Nanobody mutations at a beta-sheet site on ApaG

A surface built mostly of beta strands, with short nonpolar side chains set among hydroxyl groups, poses a chemical problem: a binder must cover the greasy parts while compensating any polar group it takes away from water. Protein ApaG presents such a site to a 115-residue nanobody.

Target sequence: MINSPRVCIQVQSVYIEAQSSPDDERYVFAYTVTIRNLGRAPVQLLGRYWLITNGHGRETEVQGEGVVGVQPRIAPGEEYQYTSGAVIETPLGTMQGHYEMIDENGDAFTIDIPVFRLAVPTLIH

Starting nanobody: QLQLVESGGGLVQAGGSMRLSCAASRNTKLGEVGWHRQAPGKQRELVAKIVLTHPSYADSVKGRFTISRDNTKNTVYLQMNSLKVEDTAVYYCAARDLLTDDLYWGQGTQVTVSS

Here is the predicted structure of the unmutated complex.
């Protein structure tokens, strides 16, 4: 493929105390993903894969079409941003995965989502 | 199942105001909630939404419409001011569960703005 897509992923997470219940081992996080098209041609997100690992090492996989109910087309030099949620059983864990994408020619490619931490903020060690 | 019921629509003169309500059958605190509209012959478009505590608006309604949420009543509101004829549409309440990405729609309420 002469025109390889260039796509950059940034993720920020936040602990949602109001929806969490530590006594029930329920820790809710929101994560906001920014998907930036650094290439010269449009790309479209078709699907997602997540690997979620809690603080005990238990892994959960999530796979599906699109994100937040859509398969966004991202024009050159533009970005798409969305927020979604995750629940883990521990105050610390991680998420990682990839997006399944197509380029302007309909050729499939994947973009890795670098691992990021889900963490309850704490000042005590 | 989450059910959404819109109310408050009707006929209004251009320049007037109207408030739409969307009652949810259960708590939607962990979610994205919002309003879409569909004018005759056009595709449904996002009007306004709240994700967590942050509202956002389509450019065509910024400064005229205000979305708000009352979590104690499980109700989302759309305050529409300075209405224009082009705001005529069926308005749909929508909610998305941030954890499951399930998307729920109301049946819609008609807003007609006459000149």
């Amino acid at each position: 493929m002469i025109n390889s897509p260039r796509v950059c992923i940034q993720v920020q997470s936040v602990y949602i105390e109001a929806q969490s219940s530590p006594d029930d081992e329920r820790y809710v996080f929101a994560y906001t993903v920014t998907i930036r098209n650094l290439g010269r041609a449009p790309v479209q997100l078709l699907g997602r894969y997540w690997l979620i690992t809690n603080g005990h090492g238990r892994e959960t996989e999530v796979q599906g079409e699109g994100v937040v109910g859509v398969q966004p087309r991202i024009a050159p030099g533009e970005e798409y941003q969305y927020t979604s949620g995750a629940v883990i059983e521990t105050p610390l864990g991680t998420m990682q995965g990839h997006y399944e994408m197509i380029d302007e020619n309909g050729d499939a490619f994947t973009i890795d989502i670098p691992v990021f931490r889900l963490a309850v903020p704490t000042l005590i060690h | 199942q989450l059910q959404l019921v819109e109310s408050g629509g009707g006929l209004v003169q251009a320049g007037g105001s109207m408030r739409l309500s969307c009652a949810a059958s259960r708590n939607t605190k962990l979610g994205e909630v919002g309003w879409h509209r569909q004018a005759p012959g056009k595709q449904r478009e996002l009007v306004a939404k709240i994700v967590l505590t942050h509202p956002s608006y389509a450019d065509s309604v910024k400064g005229r419409f205000t979305i708000s949420r009352d979590n104690t009543k499980n109700t989302v509101y759309l305050q529409m001011n300075s209405l224009k004829v082009e705001d005529t549409a069926v308005y749909y309440c929508a909610a998305r569960d941030l954890l499951t990405d399930d998307l729920y729609w109301g049946q819609g309420t008609q807003v007609t703005v006459s000149s």

All structures here are computational predictions, and every outcome is calculated at the modelled interface rather than measured. Numbering runs sequentially along each chain, not by an antibody scheme. Each round mutates the current lead, the best nanobody so far, in or near its binding loops, CDR1 to CDR3.

1. Is predicted binding up, down or flat after p.Val51Arg? Down. In the starting design, Val51 of CDR2 rests against target Thr83, whereas the mutant has no reliable docked position. A long, charged side chain may fit poorly where a compact nonpolar one sits.

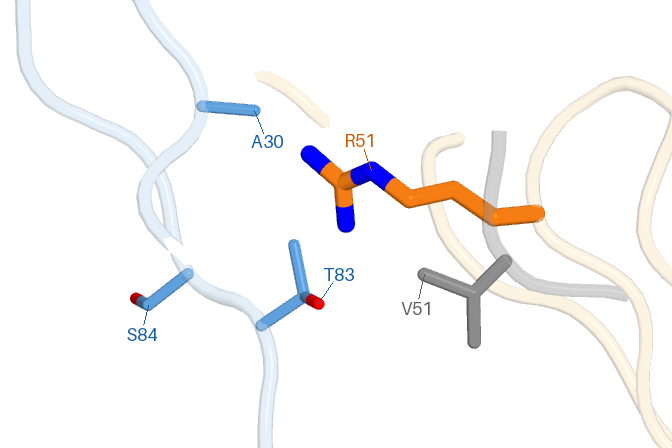
The p.Val51Arg site beside target Ala30, Thr83 and Ser84, with the old side chain gray, the new one orange and target residues blue. Dashes in these pictures mark polar contacts in a single prediction; the description keeps to bonds found in a majority of the models.

2. Do p.Leu30Gly, p.Leu99Asp and p.Asp101Ser together cost any predicted binding? Yes, it falls. Beforehand, Leu30 of CDR1 meets target Gln19, while in CDR3, Leu99 covers target Gly85, Ala86 and Val87, and Asp101 grazes target Val68 and Ser84. The mutant cannot be placed with confidence. Lost nonpolar contact is a plausible cause, but no single mutation can be blamed.

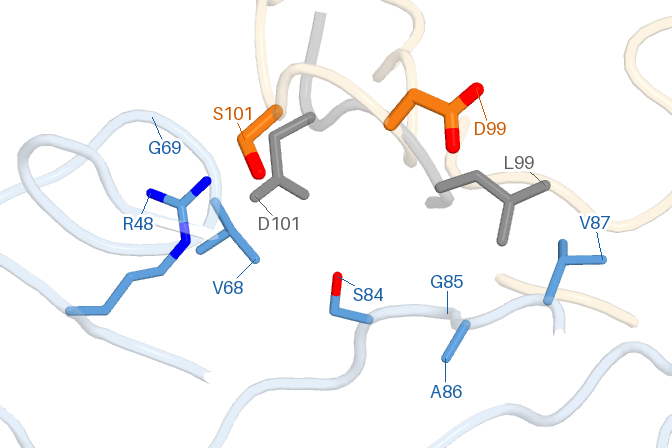
Mutations p.Leu99Asp and p.Asp101Ser near target Val68 and Ser84 to Val87.

3. What does p.Asp101Phe do to modelled binding? It impairs it. Asp101 only brushes target Val68 and Ser84, yet with phenylalanine the binding geometry becomes uncertain. The ring may be too bulky, or the carboxylate may matter more than its light contact suggests.

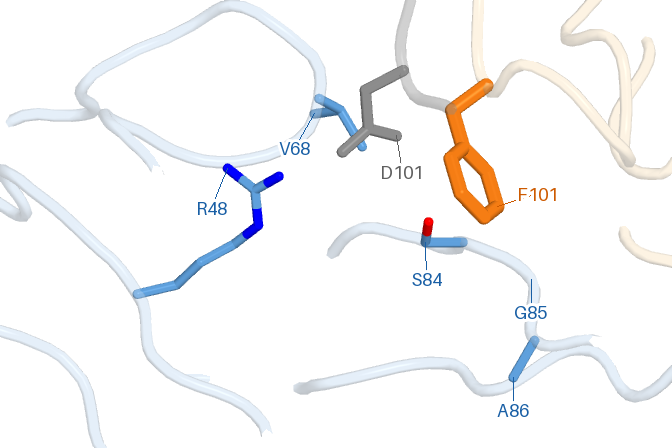
Mutation p.Asp101Phe with target Arg48, Val68 and Ser84.

4. Are p.Val51Leu, p.Arg96Tyr and p.Leu98Asn likely to hurt the interaction? Yes, the prediction worsens. In the current lead, Val51 and CDR3's Leu98 lie against target Thr83, and the Leu98 backbone hydrogen-bonds to target Ser84 and Gly85. Arg96, also in CDR3, contacts target Val68 and hydrogen-bonds to the backbone of Thr83. No dependable complex emerges for the mutant, and the three effects cannot be separated.

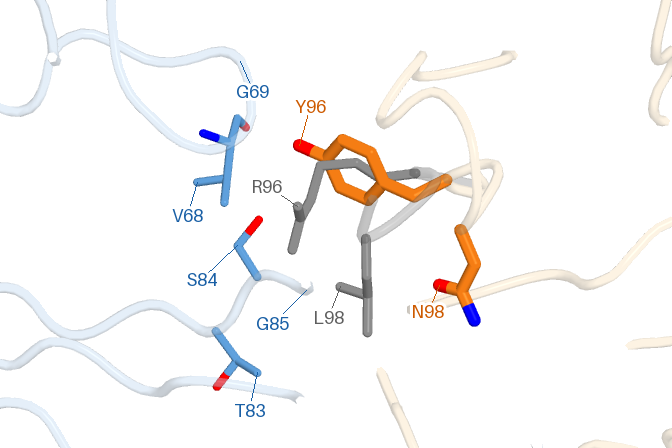
Mutations p.Arg96Tyr and p.Leu98Asn near target Val68 and Thr83 to Gly85.

5. Up, down or flat: where does computed binding go after p.Lys29Ser, p.Leu30Val and p.Val51Leu? About flat. In CDR1, Ser29 gives up lysine's faint contact with target Gln19, while Val30 still meets that residue. Leu51 keeps the contact with target Thr83. These swaps between aliphatic side chains seem tolerated, but the starting design remains the current lead.

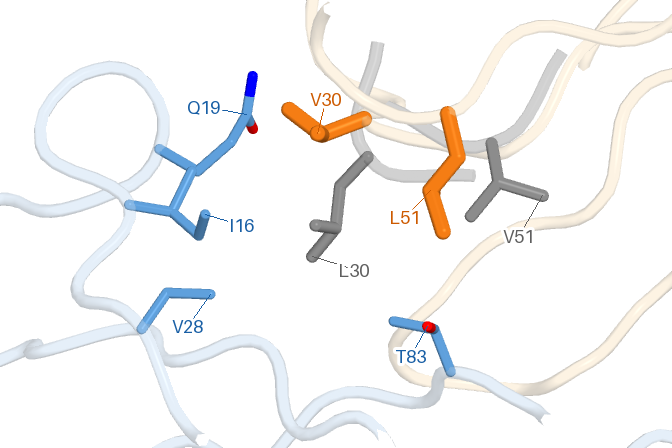
Mutations p.Leu30Val and p.Val51Leu with target Ile16, Gln19 and Thr83.

6. Does p.Leu99Asn cost anything at the interface? Yes, predicted binding drops. Leucine lies across target Gly85, Ala86 and Val87, and with asparagine the nanobody finds no clear placement. Since the two residues are similar in size, this patch probably favors a nonpolar partner.

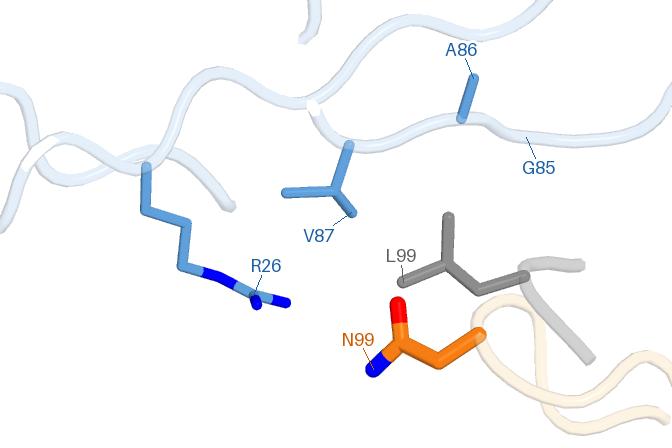
Mutation p.Leu99Asn beside target Gly85, Ala86 and Val87.

7. How does p.Asp101Pro affect predicted binding? It weakens it. Aspartate's glancing contacts with target Val68 and Ser84 give way to an uncertain complex. Proline restricts the backbone, but like phenylalanine it also removes the carboxylate, which may be the shared problem.

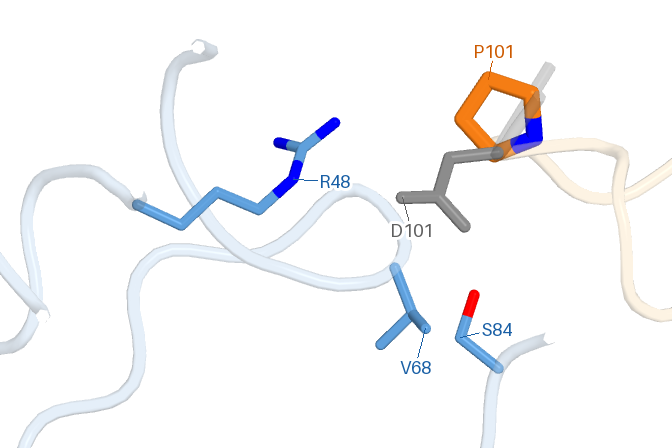
Mutation p.Asp101Pro near target Arg48, Val68 and Ser84.

8. Is p.Leu98Asn alone likely to harm the interaction? Yes, computed binding declines. Leu98 touches target Thr83 and bonds through its backbone to target Ser84 and Gly85. Asparagine has the same backbone groups, yet the mutant does not dock convincingly, so leucine's packing may help hold those groups in place.

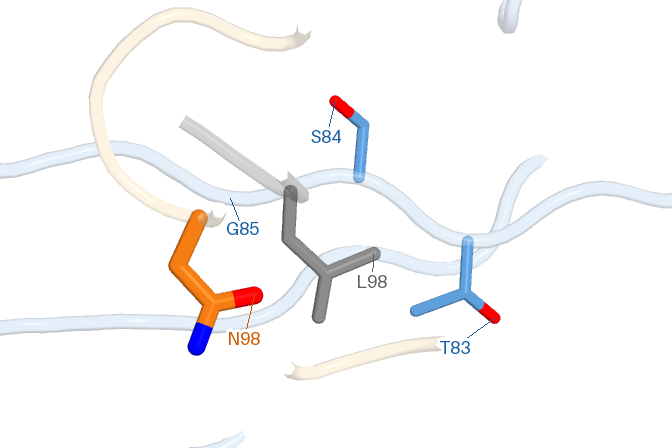
Mutation p.Leu98Asn beside target Thr83, Ser84 and Gly85.

9. Does predicted binding rise, fall or hold after p.Leu98Tyr? It falls. Leucine's fit along target Thr83 to Gly85 has no trustworthy counterpart in the mutant. Tyrosine offers ample nonpolar surface, which suggests that size and shape also matter here.

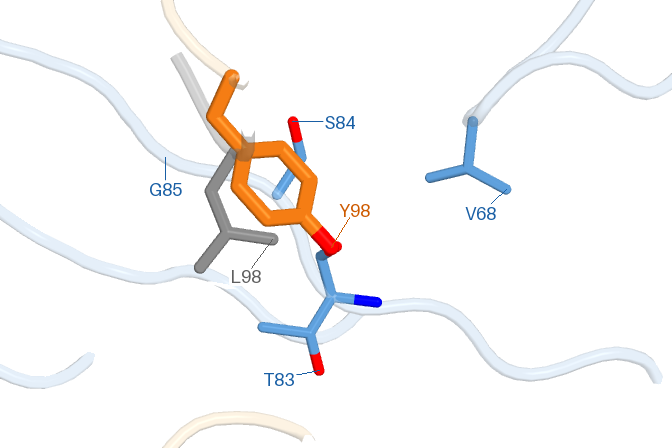
Mutation p.Leu98Tyr with target Val68 and Thr83 to Gly85.

10. Is there a price for p.Arg96Gln? Yes, modelled binding weakens. Arginine leans on target Val68 and hydrogen-bonds to the target backbone at Thr83, while the glutamine variant's position is unresolved. Glutamine can also donate hydrogen bonds, so arginine's reach or charge may be what counts.

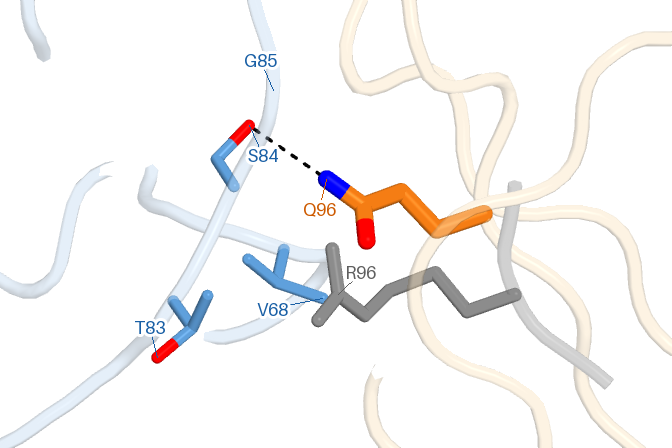
Mutation p.Arg96Gln near target Val68, Thr83 and Ser84.

11. What does p.Leu98Val do to computed binding? It impairs it. The contacts with target Thr83 to Gly85 can no longer be assigned reliably. Valine is nonpolar but shorter, and it branches closer to the backbone. Taken with asparagine and tyrosine, it points to a preference for leucine's particular shape.

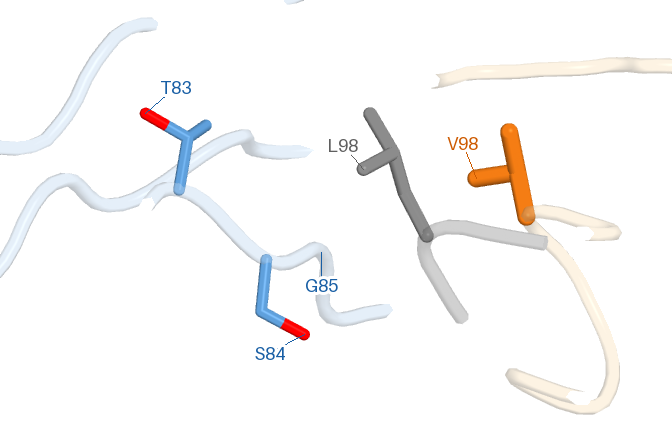
Mutation p.Leu98Val beside target Thr83, Ser84 and Gly85.

12. Would you expect p.Arg96Pro to hurt the interaction? Yes, it is predicted to. Arginine's contacts with target Val68 and Thr83 give way to an ill-defined complex. Proline lacks the long, charged side chain, as glutamine does, and may also distort CDR3.

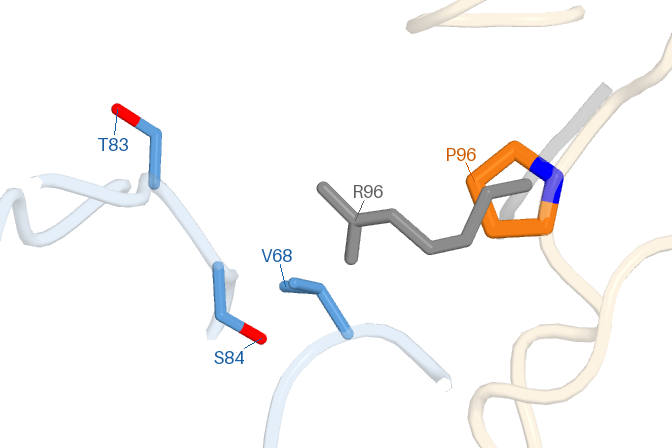
Mutation p.Arg96Pro with target Val68, Thr83 and Ser84.

13. Is modelled binding up, down or flat after p.Gly31Ala? Up. Gly31 of CDR1 has no consistent target contact, whereas alanine just reaches target Thr83. Elsewhere, Leu52 of CDR2 gains contact with Thr83, and Leu98 gains packing against target Ala30 and Gly85. The added methyl group may steady the loop and help seat its neighbors. This variant becomes the current lead.

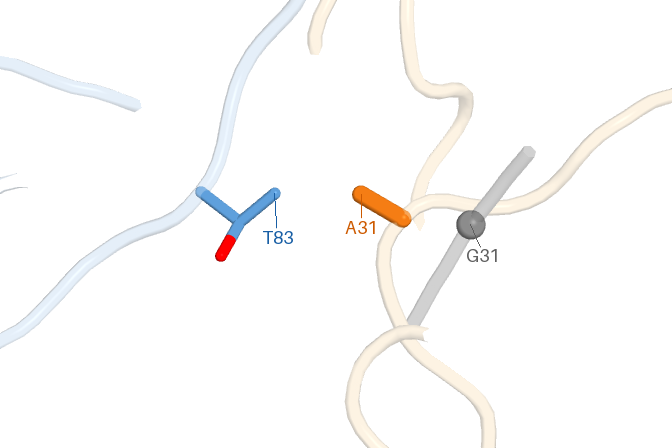
Mutation p.Gly31Ala beside target Thr83.

14. Do p.Arg96Trp, p.Leu99Asn and p.Asp101Val cost any predicted binding? Yes, a great deal. In the current lead, Arg96 and Asp101 both press on target Val68, Asp101 hydrogen-bonds to target Ser84, and Leu99 covers target Gly85 to Val87. The mutant has no credible docking. Each position has already proved sensitive alone, so all three may contribute.

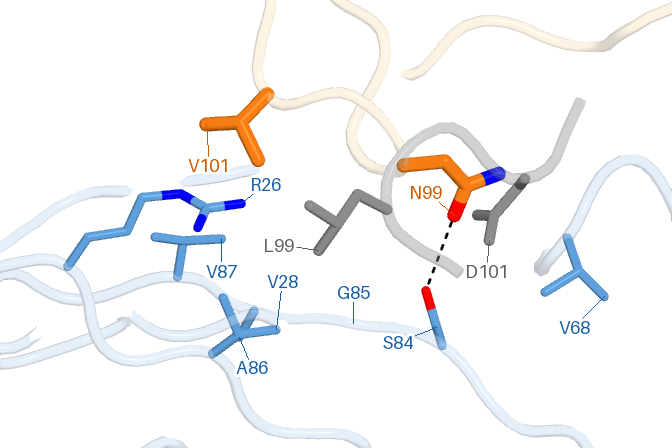
Mutations p.Leu99Asn and p.Asp101Val near target Val68 and Ser84 to Val87.

15. What effect does p.Lys29Asp have on predicted binding? It enhances it. In the current lead, Lys29 contacts target Ile16 and Gln19 and makes a backbone hydrogen bond to Gln19. Aspartate reverses the charge and retains only the packing against Gln19, so the contacts do not explain the gain. The mutation is carried forward.

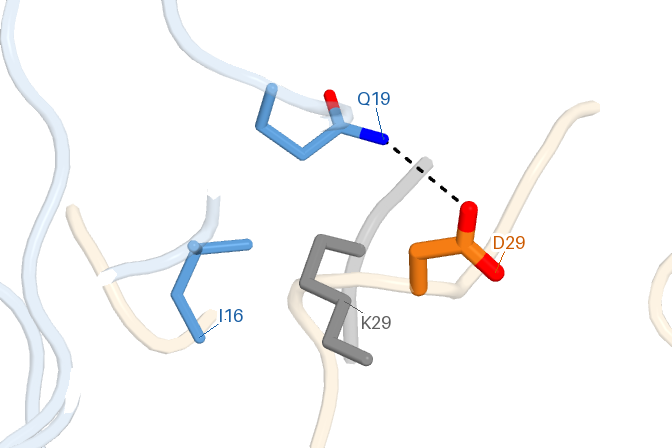
Mutation p.Lys29Asp with target Ile16 and Gln19.

16. Are p.Asp29Ala, p.His54Ser and p.Pro55Thr likely to hurt the interaction? No, they are predicted to help. Ala29 stays against target Gln19 and regains the backbone hydrogen bond, and Asn27 of CDR1 now hydrogen-bonds to Gln19 too. CDR2 positions 54 and 55 make no lasting target contact before or after. The bonds to Gln19 may explain the gain, though no mutation is tested alone. All three enter the current lead.

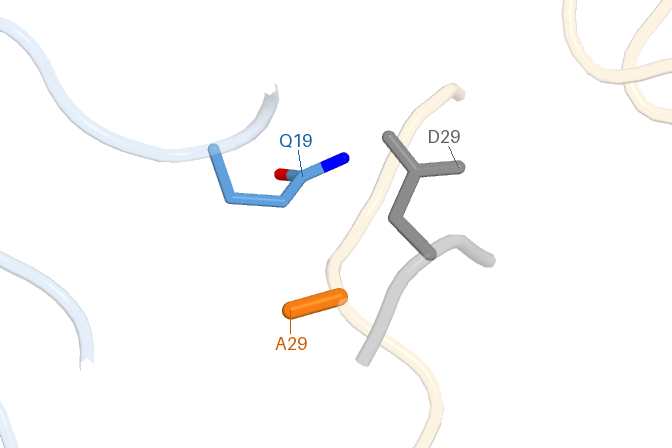
Mutation p.Asp29Ala beside target Gln19.

17. Up, down or flat: how does computed binding respond to p.Leu99Val? Sharply down. Leucine spans target Gly85, Ala86 and Val87, but valine reaches only Val87. Together with the asparagine result, this suggests that the position needs length as well as nonpolar character.

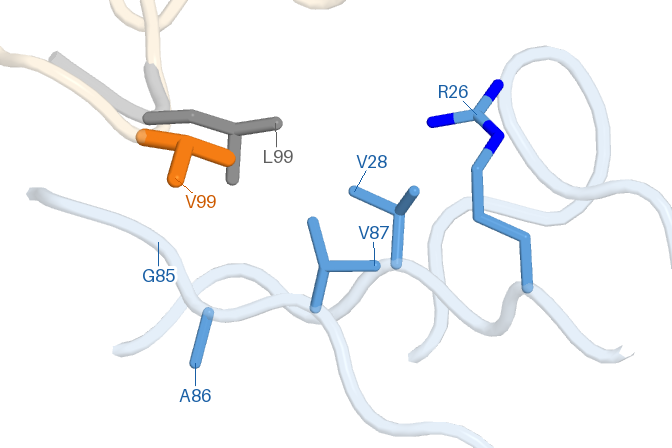
Mutation p.Leu99Val near target Val28 and Gly85 to Val87.

18. Does p.Leu52Tyr cost anything? Yes, predicted binding falls steeply. Leu52 sits against target Ala30 and Thr83, whereas tyrosine meets target Val14 instead. The nanobody's Ala29 also loses its backbone hydrogen bond to target Gln19. The larger ring probably cannot occupy leucine's place and disturbs the neighboring loop.

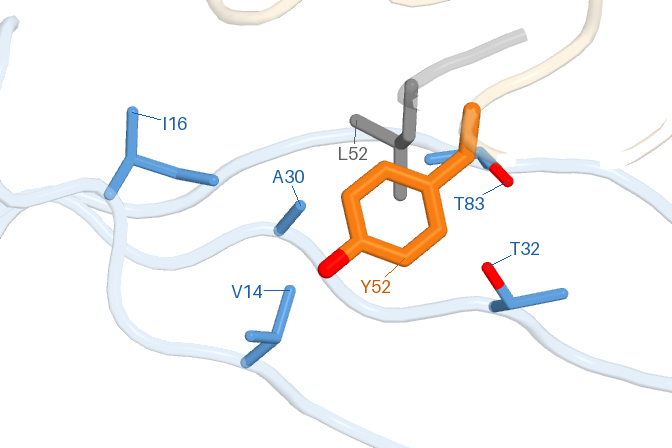
Mutation p.Leu52Tyr with target Val14, Ala30 and Thr83.

19. What do p.Asn27Thr, p.Arg96Phe and p.Leu99Thr do to modelled binding? They impair it severely. The original residues supply, respectively, a hydrogen bond to target Gln19, contact with target Val68 and cover for target Gly85 to Val87. The mutant's placement is uncertain. Earlier rounds cast suspicion on positions 96 and 99, but the share due to position 27 is unknown.

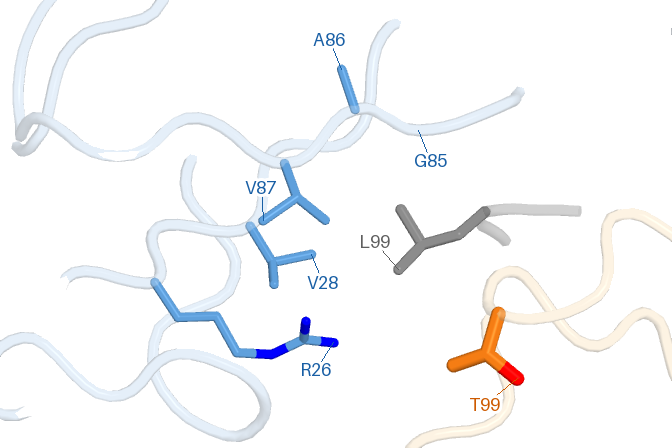
Mutation p.Leu99Thr beside target Gly85, Ala86 and Val87.

The best design overall comes from round 16. It differs from the start by p.Lys29Ala, p.Gly31Ala, p.His54Ser and p.Pro55Thr, has a confidently modelled interface, and is predicted to bind far better.

Final nanobody: QLQLVESGGGLVQAGGSMRLSCAASRNTALAEVGWHRQAPGKQRELVAKIVLTSTSYADSVKGRFTISRDNTKNTVYLQMNSLKVEDTAVYYCAARDLLTDDLYWGQGTQVTVSS

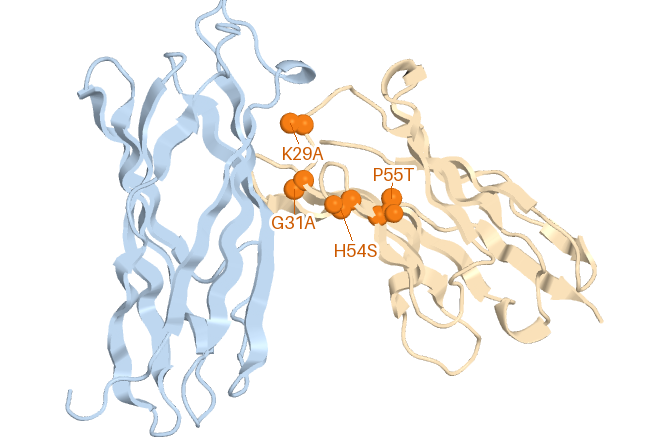
The final complex, with ApaG pale blue, the nanobody pale orange and side chains that differ from the start as orange spheres.

What does ApaG want from a binder? The predictions favor a CDR3 lying along the target strand from Ser84 to Val87, with leucine at both 98 and 99. Leu98 combines packing with backbone hydrogen bonds, and Leu99 spans target Gly85 to Val87. They also favor keeping the charged Arg96 and Asp101 against target Val68, with Asp101 hydrogen-bonded to target Ser84.

Around that core, the models prefer a small alanine at binder position 31 and a leucine at 52, both against target Thr83, while the binder's Asn27 and the backbone of Ala29 hydrogen-bond to target Gln19. Modest aliphatic swaps at binder positions 30 and 51 appear tolerated. The predictions argue against polar or shorter replacements at 98 and 99, aromatic rings at 52, 98 and 101, glutamine at 96, proline at 96 or 101, and arginine at 51.